Engineer: The binder covers a patch of a gammaproteobacterial carrier domain-containing protein where helices and loops present isoleucine, phenylalanine and proline side chains, bordered by acidic residues.

The target is: MTQLNAILVANKIKEIISERLDLDIPISGINETAGLASEVGVDSIGFIELKFQCEEEFKIQIDEEEFVPEHFFSVHTLSSFIIEKSGALQQ

The starting minibinder is: SARLSRRERRELLERLRRLAEILREELAAEDIDDEEDLALQLSAVPLLVAYAQRVRIPIREIRDGYRAARSQGSSILEADLAVLEGAIADLER

Modelled complex:
Amino acid sequence: MTQLNAILVANKIKEIISERLDLDIPISGINETAGLASEVGVDSIGFIELKFQCEEEFKIQIDEEEFVPEHFFSVHTLSSFIIEKSGALQQ
Amino acid sequence: SARLSRRERRELLERLRRLAEILREELAAEDIDDEEDLALQLSAVPLLVAYAQRVRIPIREIRDGYRAARSQGSSILEADLAVLEGAIADLER
Repeated sequence: MTQLNAILVANKIKEIISERLDLDIPISGINETAGLASEVGVDSIGFIELKFQCEEEFKIQIDEEEFVPEHFFSVHTLSSFIIEKSGALQQ
Repeated sequence: SARLSRRERRELLERLRRLAEILREELAAEDIDDEEDLALQLSAVPLLVAYAQRVRIPIREIRDGYRAARSQGSSILEADLAVLEGAIADLER
């Protein structure tokens, strides 16, 4: 279940980036470990939209202190953070 | 800024001004790496969201300001600074 959840979360994040950030990049062009800013091209507006879309899709609230490079560097780091955040809310 | 308490307005202004100063210093420097750029971008985002919420404007107005700066050739950090400075000026009125 944990591995499947990670796959589903990562795929949803790629969908958000491809379809909702106005970047004109297909899902297949988004490497999971690529830097979102440096390689994928997400800008500050894109990160605002990405934060909002992730909060809505995964029913979490991303605190200001959590909006950091450790979490938002790549699809991989962001999905890991979302999974951990969702697990914490169940406790 | 019709709905902010005096304390809330002061706190938001102080945070916006601090980040704007950091951005000015980094833009004057010639040696910013990708991770530091990301950290500065992400620092701007929650402050601009808080500003929009406090003054009750839709986020699209922040986006429009950012897009205007970018279309004129501003770098990502220059556009962030321009939008932050606009928010500061609005709150100072």

How do they meet?

Analyst: The structures are computed rather than measured, as is every verdict on whether a mutation strengthens binding, weakens it or leaves it alone. Binder helix 2 lies across target Phe47, Ile48, Phe67 and Pro69, helix 3 covers target Ile45, and helix 4 meets target Asp43 and Ser44. Each variant is compared with its parent, the best design so far.

Engineer: What happens with the binder mutations Ala39Ser and Gln41Met in helix 2, plus Ile59Phe in helix 3?

Analyst: This variant comes out far ahead in the prediction and becomes the parent. Gln41 only grazed the target, whereas Met41 settles against its Ala37, Asp43, Ser44 and Phe47. Phe59 covers target Ile45 and Ile48, and Ser39 keeps alanine's contact with target Pro69. Better hydrophobic packing is a plausible reason, though no mutation can be credited alone.

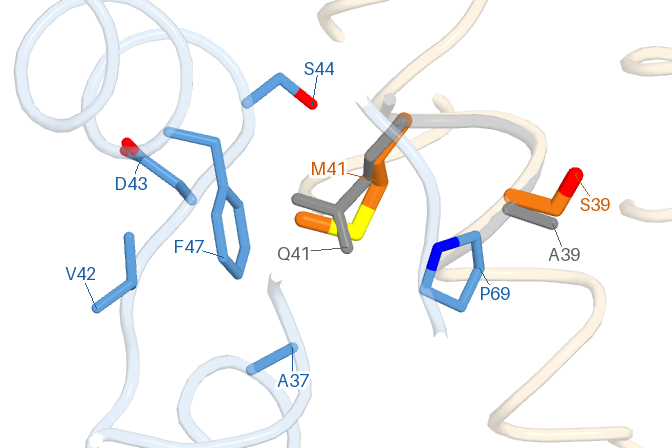
Gln41Met and Ala39Ser near target Phe47 and Pro69, with old side chains gray, new ones orange and target residues blue. Here and below, any dashes link polar atoms that lie close in one sampled model; some don't hold up in repeat predictions, and the text doesn't count them.

Engineer: And Asp37Arg, in helix 2?

Analyst: The prediction puts it ahead, so it is carried forward. Neither side chain holds a steady target contact, although binder Glu35 now touches target Pro69. Swapping negative charge for positive may suit this acidic target at a distance.

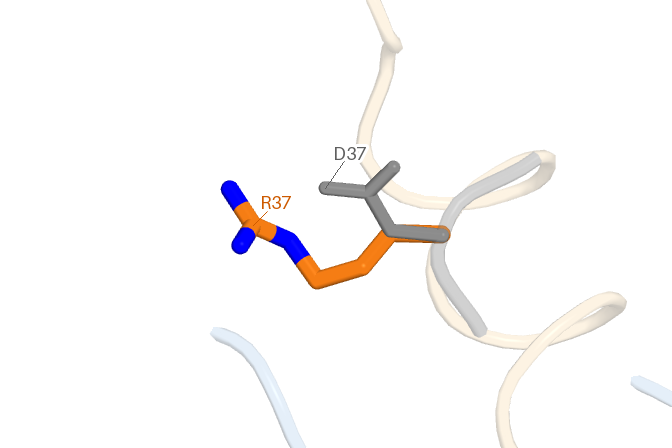
Asp37Arg, with no target residue close enough to draw.

Engineer: What about Asp34Leu, Leu38Phe and Val49Ile, all in helix 2?

Analyst: They come out level, and the parent stays. Phe38 adds target Ala37 to leucine's contacts, and Ile49 packs against target Ile48, Lys51 and Phe52, while Leu34 has no steady partner. Binder Met41 loses target Ala37, however, so gains and losses may cancel.

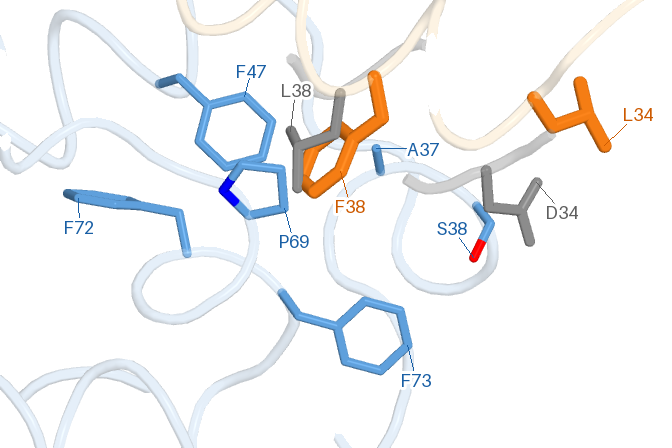
Leu38Phe and Asp34Leu with target Ala37, Ser38, Phe47, Pro69 and Phe73.

Engineer: How does Met41Val fare?

Analyst: It falls behind in the prediction. Valine touches target Ser44 and Phe47 but gives up Ala37 and Asp43. A short, branched side chain probably cannot span the site as flexible methionine does.

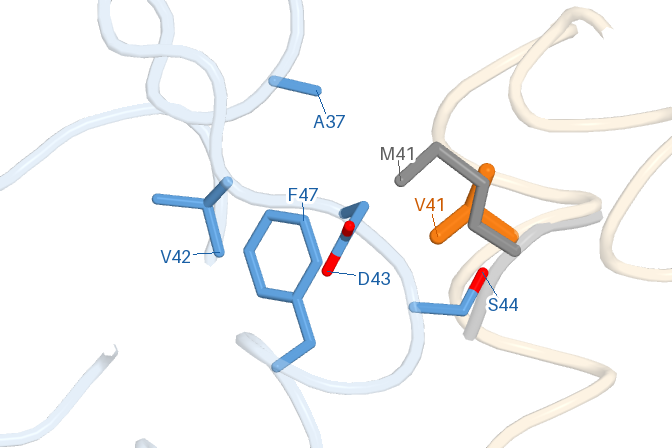
Met41Val beside target Ala37, Asp43, Ser44 and Phe47.

Engineer: And Arg63Lys with Tyr66Leu, in helix 3?

Analyst: The pair comes out behind. Lys63 rests on target Ile45 as arginine did, but Leu66 keeps only Ile45, losing the tyrosine's contacts with target Asp43 and Ser44. I suspect the missing ring, though the two mutations aren't separated.

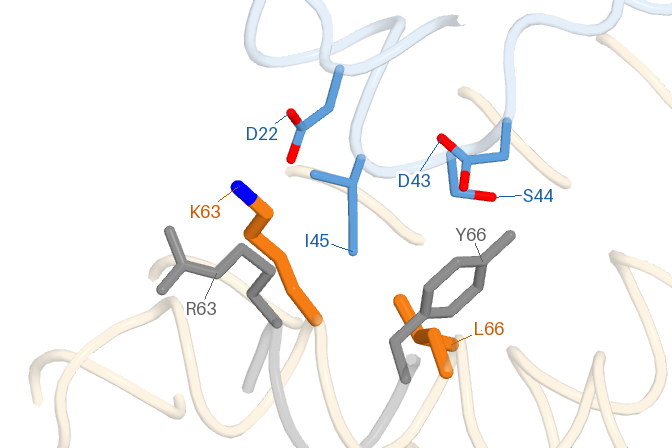
Tyr66Leu and Arg63Lys near target Asp43, Ser44 and Ile45.

Engineer: What do Glu35Lys in helix 2 and Asp80Ala in helix 4 do?

Analyst: They land far behind, with no reliable model of the complex. In the parent, Glu35 touches target Pro69 and Asp80 hydrogen-bonds to target Ser44. Alanine cannot make that side-chain bond, which may matter, but the charge reversal could also contribute.

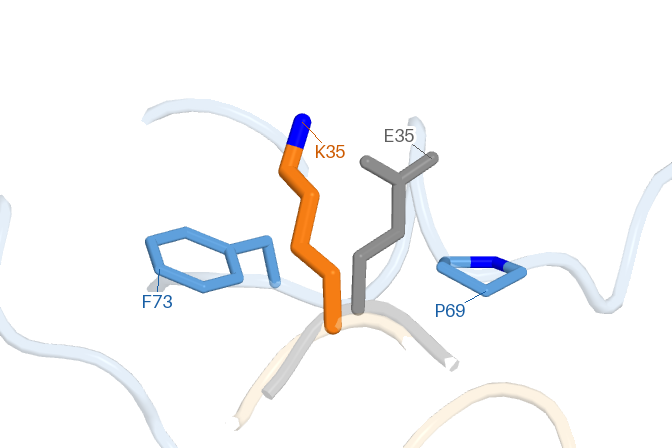
Glu35Lys beside target Pro69 and Phe73.

Engineer: Take Val45Ile in helix 2, with Arg63Asp and Arg67Asp in helix 3.

Analyst: That variant trails far behind in the prediction. Binder Ile45 keeps valine's contacts, and Asp63 still touches target Ile45. But Asp67 loses the arginine's salt bridge to target Asp43, and binder Tyr66 loses that residue too. The new carboxylates are probably repelled by the acidic surface.

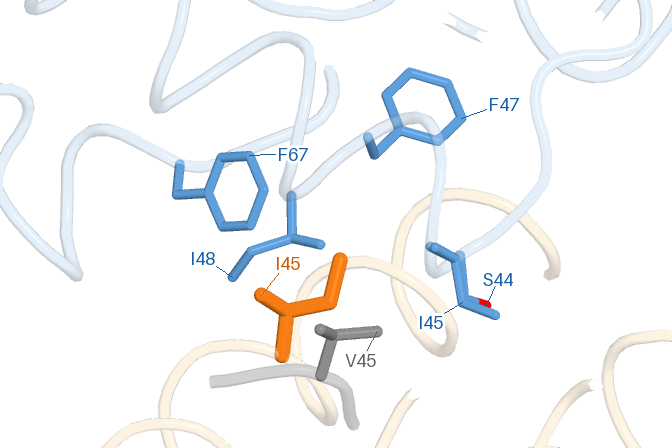
Val45Ile among target Ser44, Ile45, Phe47, Ile48 and Phe67.

Engineer: What about Glu35Tyr alone?

Analyst: It comes out even with the parent and isn't kept. Tyrosine retains target Pro69, adds Phe73 and hydrogen-bonds to the backbone of target Glu70. Those additions bring no predicted benefit, and glutamate appears dispensable here.

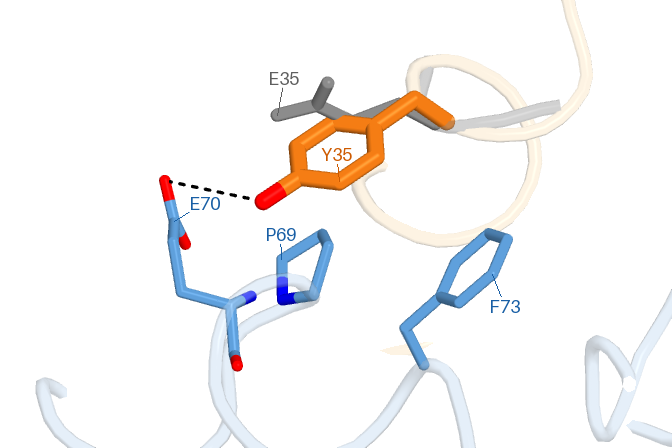
Glu35Tyr with target Pro69, Glu70 and Phe73.

Engineer: And Leu38Trp together with Tyr66Lys?

Analyst: Far behind, and the binder cannot be placed with confidence. Leu38 sat against target Phe47, Pro69 and Phe73, where tryptophan may be too bulky. Lysine also removes the ring covering target Asp43, Ser44 and Ile45, so either mutation could be responsible.

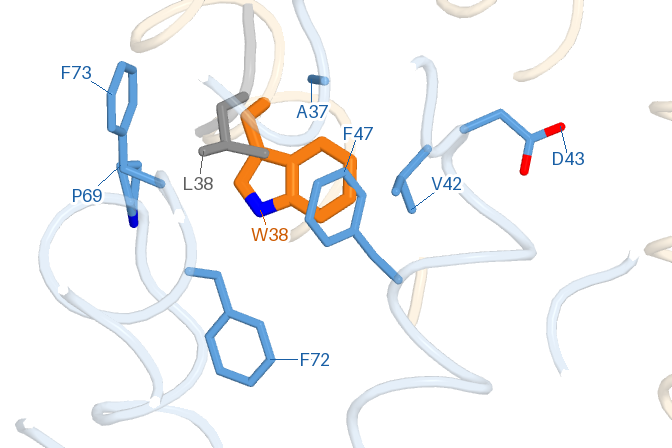
Leu38Trp laid onto the parent's pose, near target Phe47, Pro69 and Phe73.

Engineer: How about Asp34Ala with Ile76Leu, the latter in helix 4?

Analyst: The prediction places them behind. Ala34 gains target Phe73, and Leu76 keeps target Asp43 while adding Ala37. The contacts don't explain the setback.

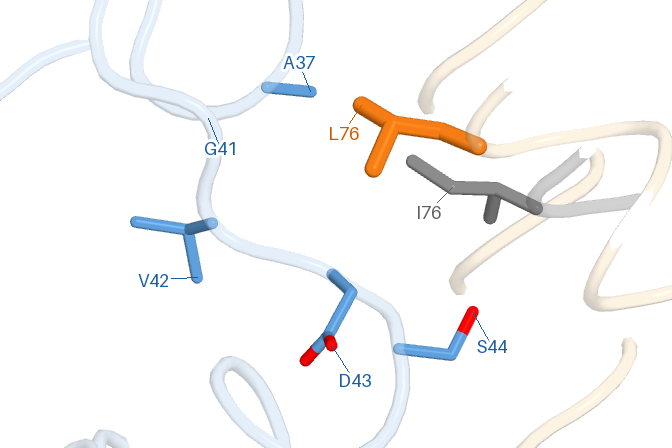
Ile76Leu near target Ala37, Gly41 and Asp43.

Engineer: And Asp34Pro with Tyr66Phe?

Analyst: This pair comes out ahead and forms the new parent. Pro34 has no steady partner, where aspartate brushed target Ser38. Phe66 covers target Asp43, Ser44 and Ile45 just as tyrosine did. Proline might steady the start of helix 2 while removing a negative charge, or the ring might sit better without its hydroxyl; the contacts can't decide.

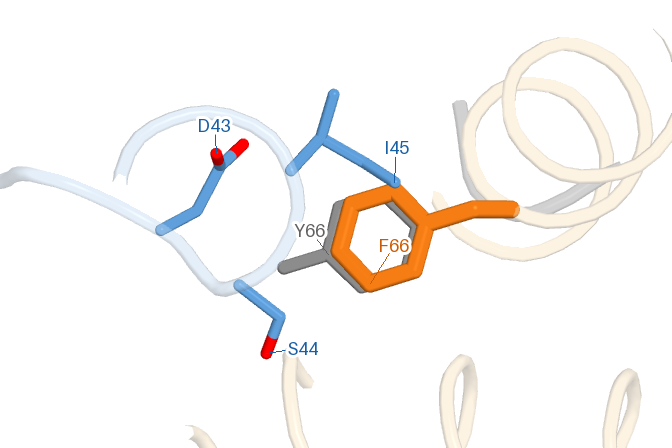
Tyr66Phe against target Asp43, Ser44 and Ile45.

Engineer: What if Met41Lys accompanies the reversal Phe66Tyr?

Analyst: The variant drops far behind, without a trustworthy pose. Earlier parents accommodated Tyr66, so suspicion falls on Lys41. It would put a charge where methionine packs against target Ala37 and Phe47, a cost that nearby target Asp43 may not repay.

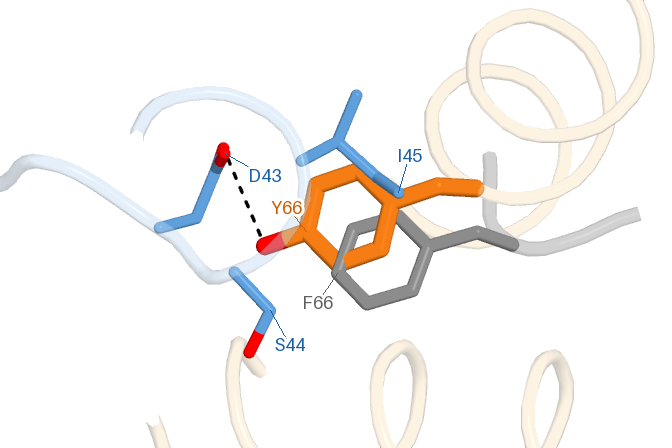
Phe66Tyr with target Asp43, Ser44 and Ile45.

Engineer: What comes of Ser39Tyr, Met41Trp and Arg67Lys?

Analyst: They finish far behind in the prediction, and the docking is uncertain. Large rings replace the serine against target Pro69 and the methionine against target Phe47, so crowding is plausible. Arg67 only brushes target Ile45 in this parent, but its replacement can't be cleared of blame.

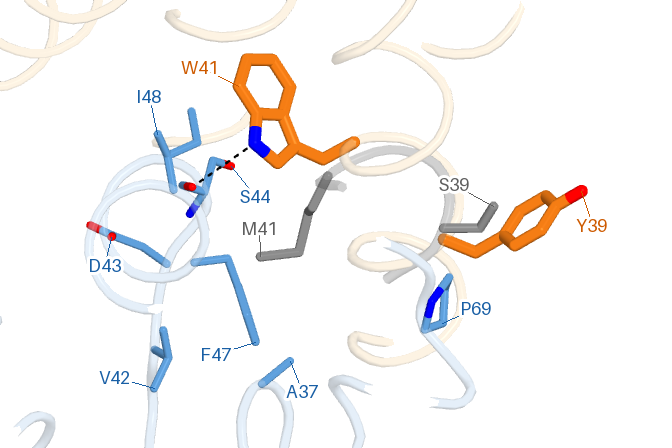
Met41Trp and Ser39Tyr near target Asp43, Phe47 and Pro69.

Engineer: And Arg3Asn, in the binder's opening loop?

Analyst: The prediction is essentially unchanged, so the parent stands. Neither residue engages the target steadily, which suggests this position matters little.

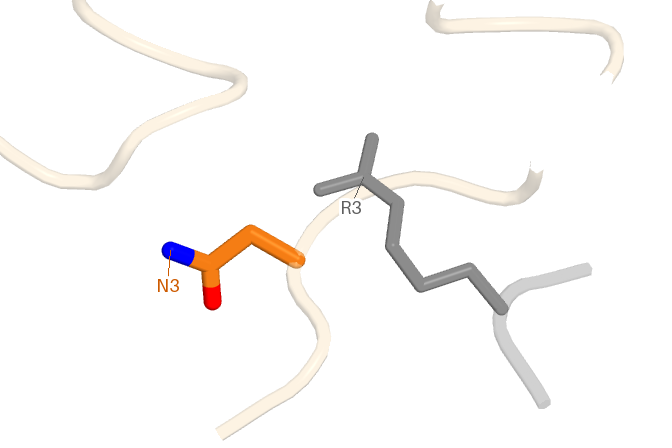
Arg3Asn, with the old binder laid onto the new pose and no target residue near enough to draw.

Engineer: How does Arg37Tyr do?

Analyst: It comes out far behind. Arginine only skims target Ala37, and tyrosine has no steady contact. Losing positive charge fits arginine's earlier advantage over aspartate, but the contacts don't account for so large a drop.

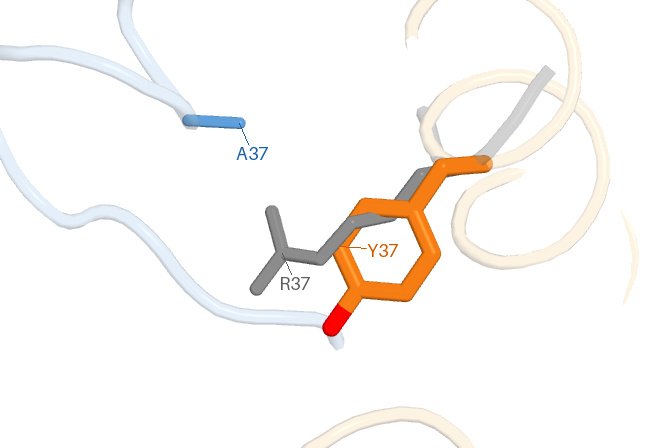
Arg37Tyr beside target Ala37.

Engineer: And Leu38Arg?

Analyst: By itself it puts the design far behind, with no dependable binding pose. Leucine packs against target Phe47 and Pro69, and burying a charged group there is probably costly. Positive charge evidently doesn't suit every part of an acidic target.

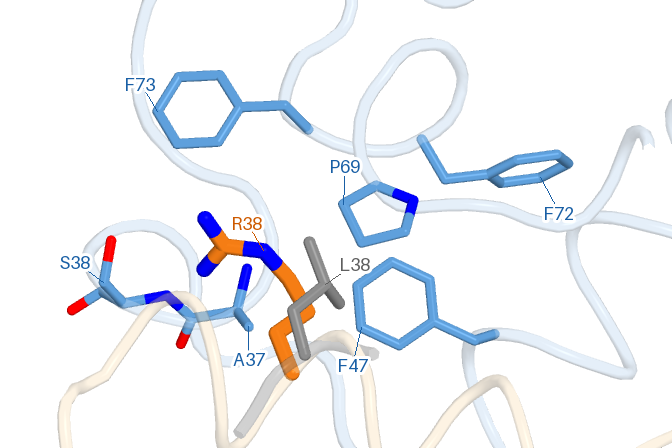
Leu38Arg laid onto the parent's pose, near target Phe47, Pro69 and Phe73.

Engineer: What about Phe59Leu with Ile76Tyr?

Analyst: The prediction leaves them far behind. Leu59 loses target Ile45 and hardly reaches Ile48. Tyr76 trades target Asp43 for Ala37 and Gly41, hydrogen-bonding to the glycine's backbone, while binder Phe66 loses target Ser44. Thinner cover on the isoleucines may outweigh the new bond, or the tyrosine may itself disturb the fit.

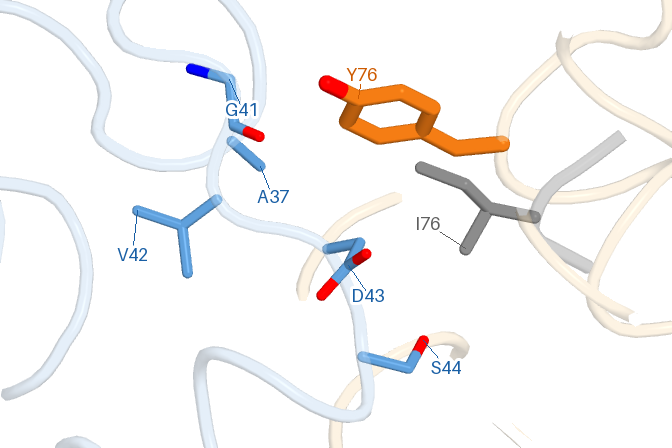
Ile76Tyr near target Ala37, Gly41 and Asp43.

Engineer: And Pro46Tyr, in helix 2?

Analyst: It comes out ahead and is adopted. Proline touched only target Phe67, whereas tyrosine also lies against target Lys51 and Glu64. Binder Val45 gains target Phe67, and Val49 gains target Ile48. The ring probably extends the packing, and removing a mid-helix proline may help as well.

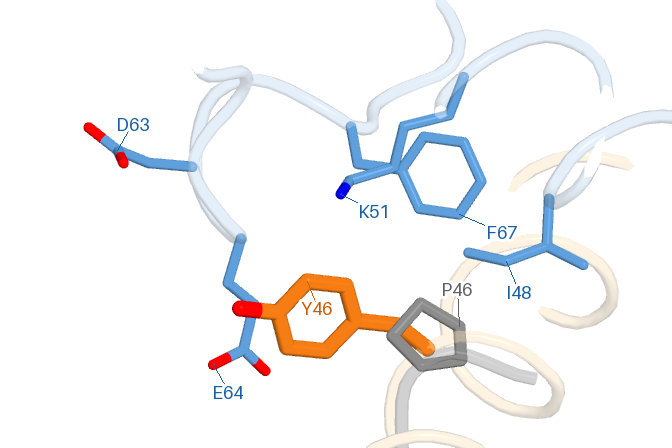
Pro46Tyr with target Lys51, Glu64 and Phe67.

Engineer: What does Leu42Ile do, in the same helix?

Analyst: That one ends up behind in the prediction. Isoleucine keeps target Phe67, Val68 and Pro69 but loses Phe47. The two side chains are the same size, so branching closer to the backbone likely costs the necessary reach.

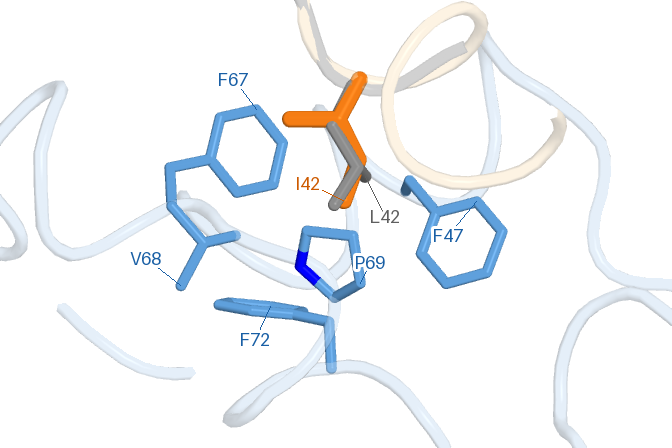
Leu42Ile among target Phe47, Phe67, Val68 and Pro69.

Engineer: Which design is best overall?

Analyst: The Pro46Tyr variant, which also carries Asp34Pro, Asp37Arg, Ala39Ser, Gln41Met, Ile59Phe and Tyr66Phe. It comes out far ahead of the start, with a confidently predicted interface.

Its sequence is: SARLSRRERRELLERLRRLAEILREELAAEDIDPEERLSLMLSAVYLLVAYAQRVRIPFREIRDGFRAARSQGSSILEADLAVLEGAIADLER

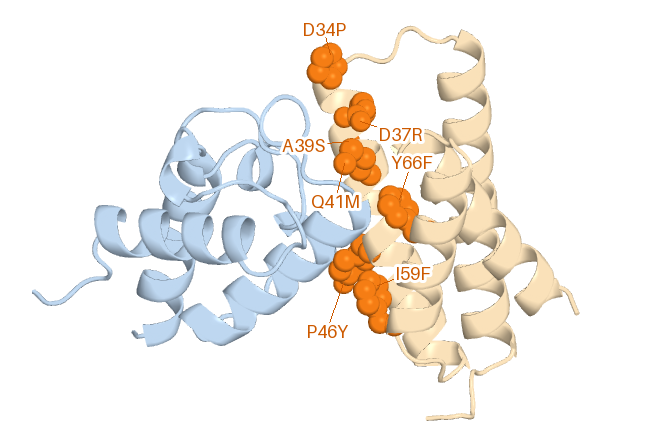
The final complex, with the target pale blue, the binder pale orange and side chains that differ from the start as orange spheres.

Engineer: So what does this target want from a binder?

Analyst: The predictions favor well-fitted hydrophobic side chains along binder helix 2. Leu38, Met41 and Leu42 surround target Phe47, Val45 and Val49 meet target Ile48, and Tyr46 extends over target Phe67, Lys51 and Glu64. On helix 3 they favor the rings of Phe59 and Phe66 over target Ile45, although that evidence comes from combined mutations.

Around this core, the favored design keeps binder Arg15 paired with target Glu64, binder Arg67 with target Asp22, and binder Asp80 hydrogen-bonded to target Ser44. Binder Arg37 is preferred despite making little direct contact.

The predictions disfavor arginine at binder position 38, and side chains that branch next to the backbone at 41 and 42. Less certainly, they warn against tryptophan at 38 or 41, lysine at 41, aspartates at 63 and 67, and removing Asp80. Extra contacts alone don't guarantee better predicted binding; shape and charge have to suit the site.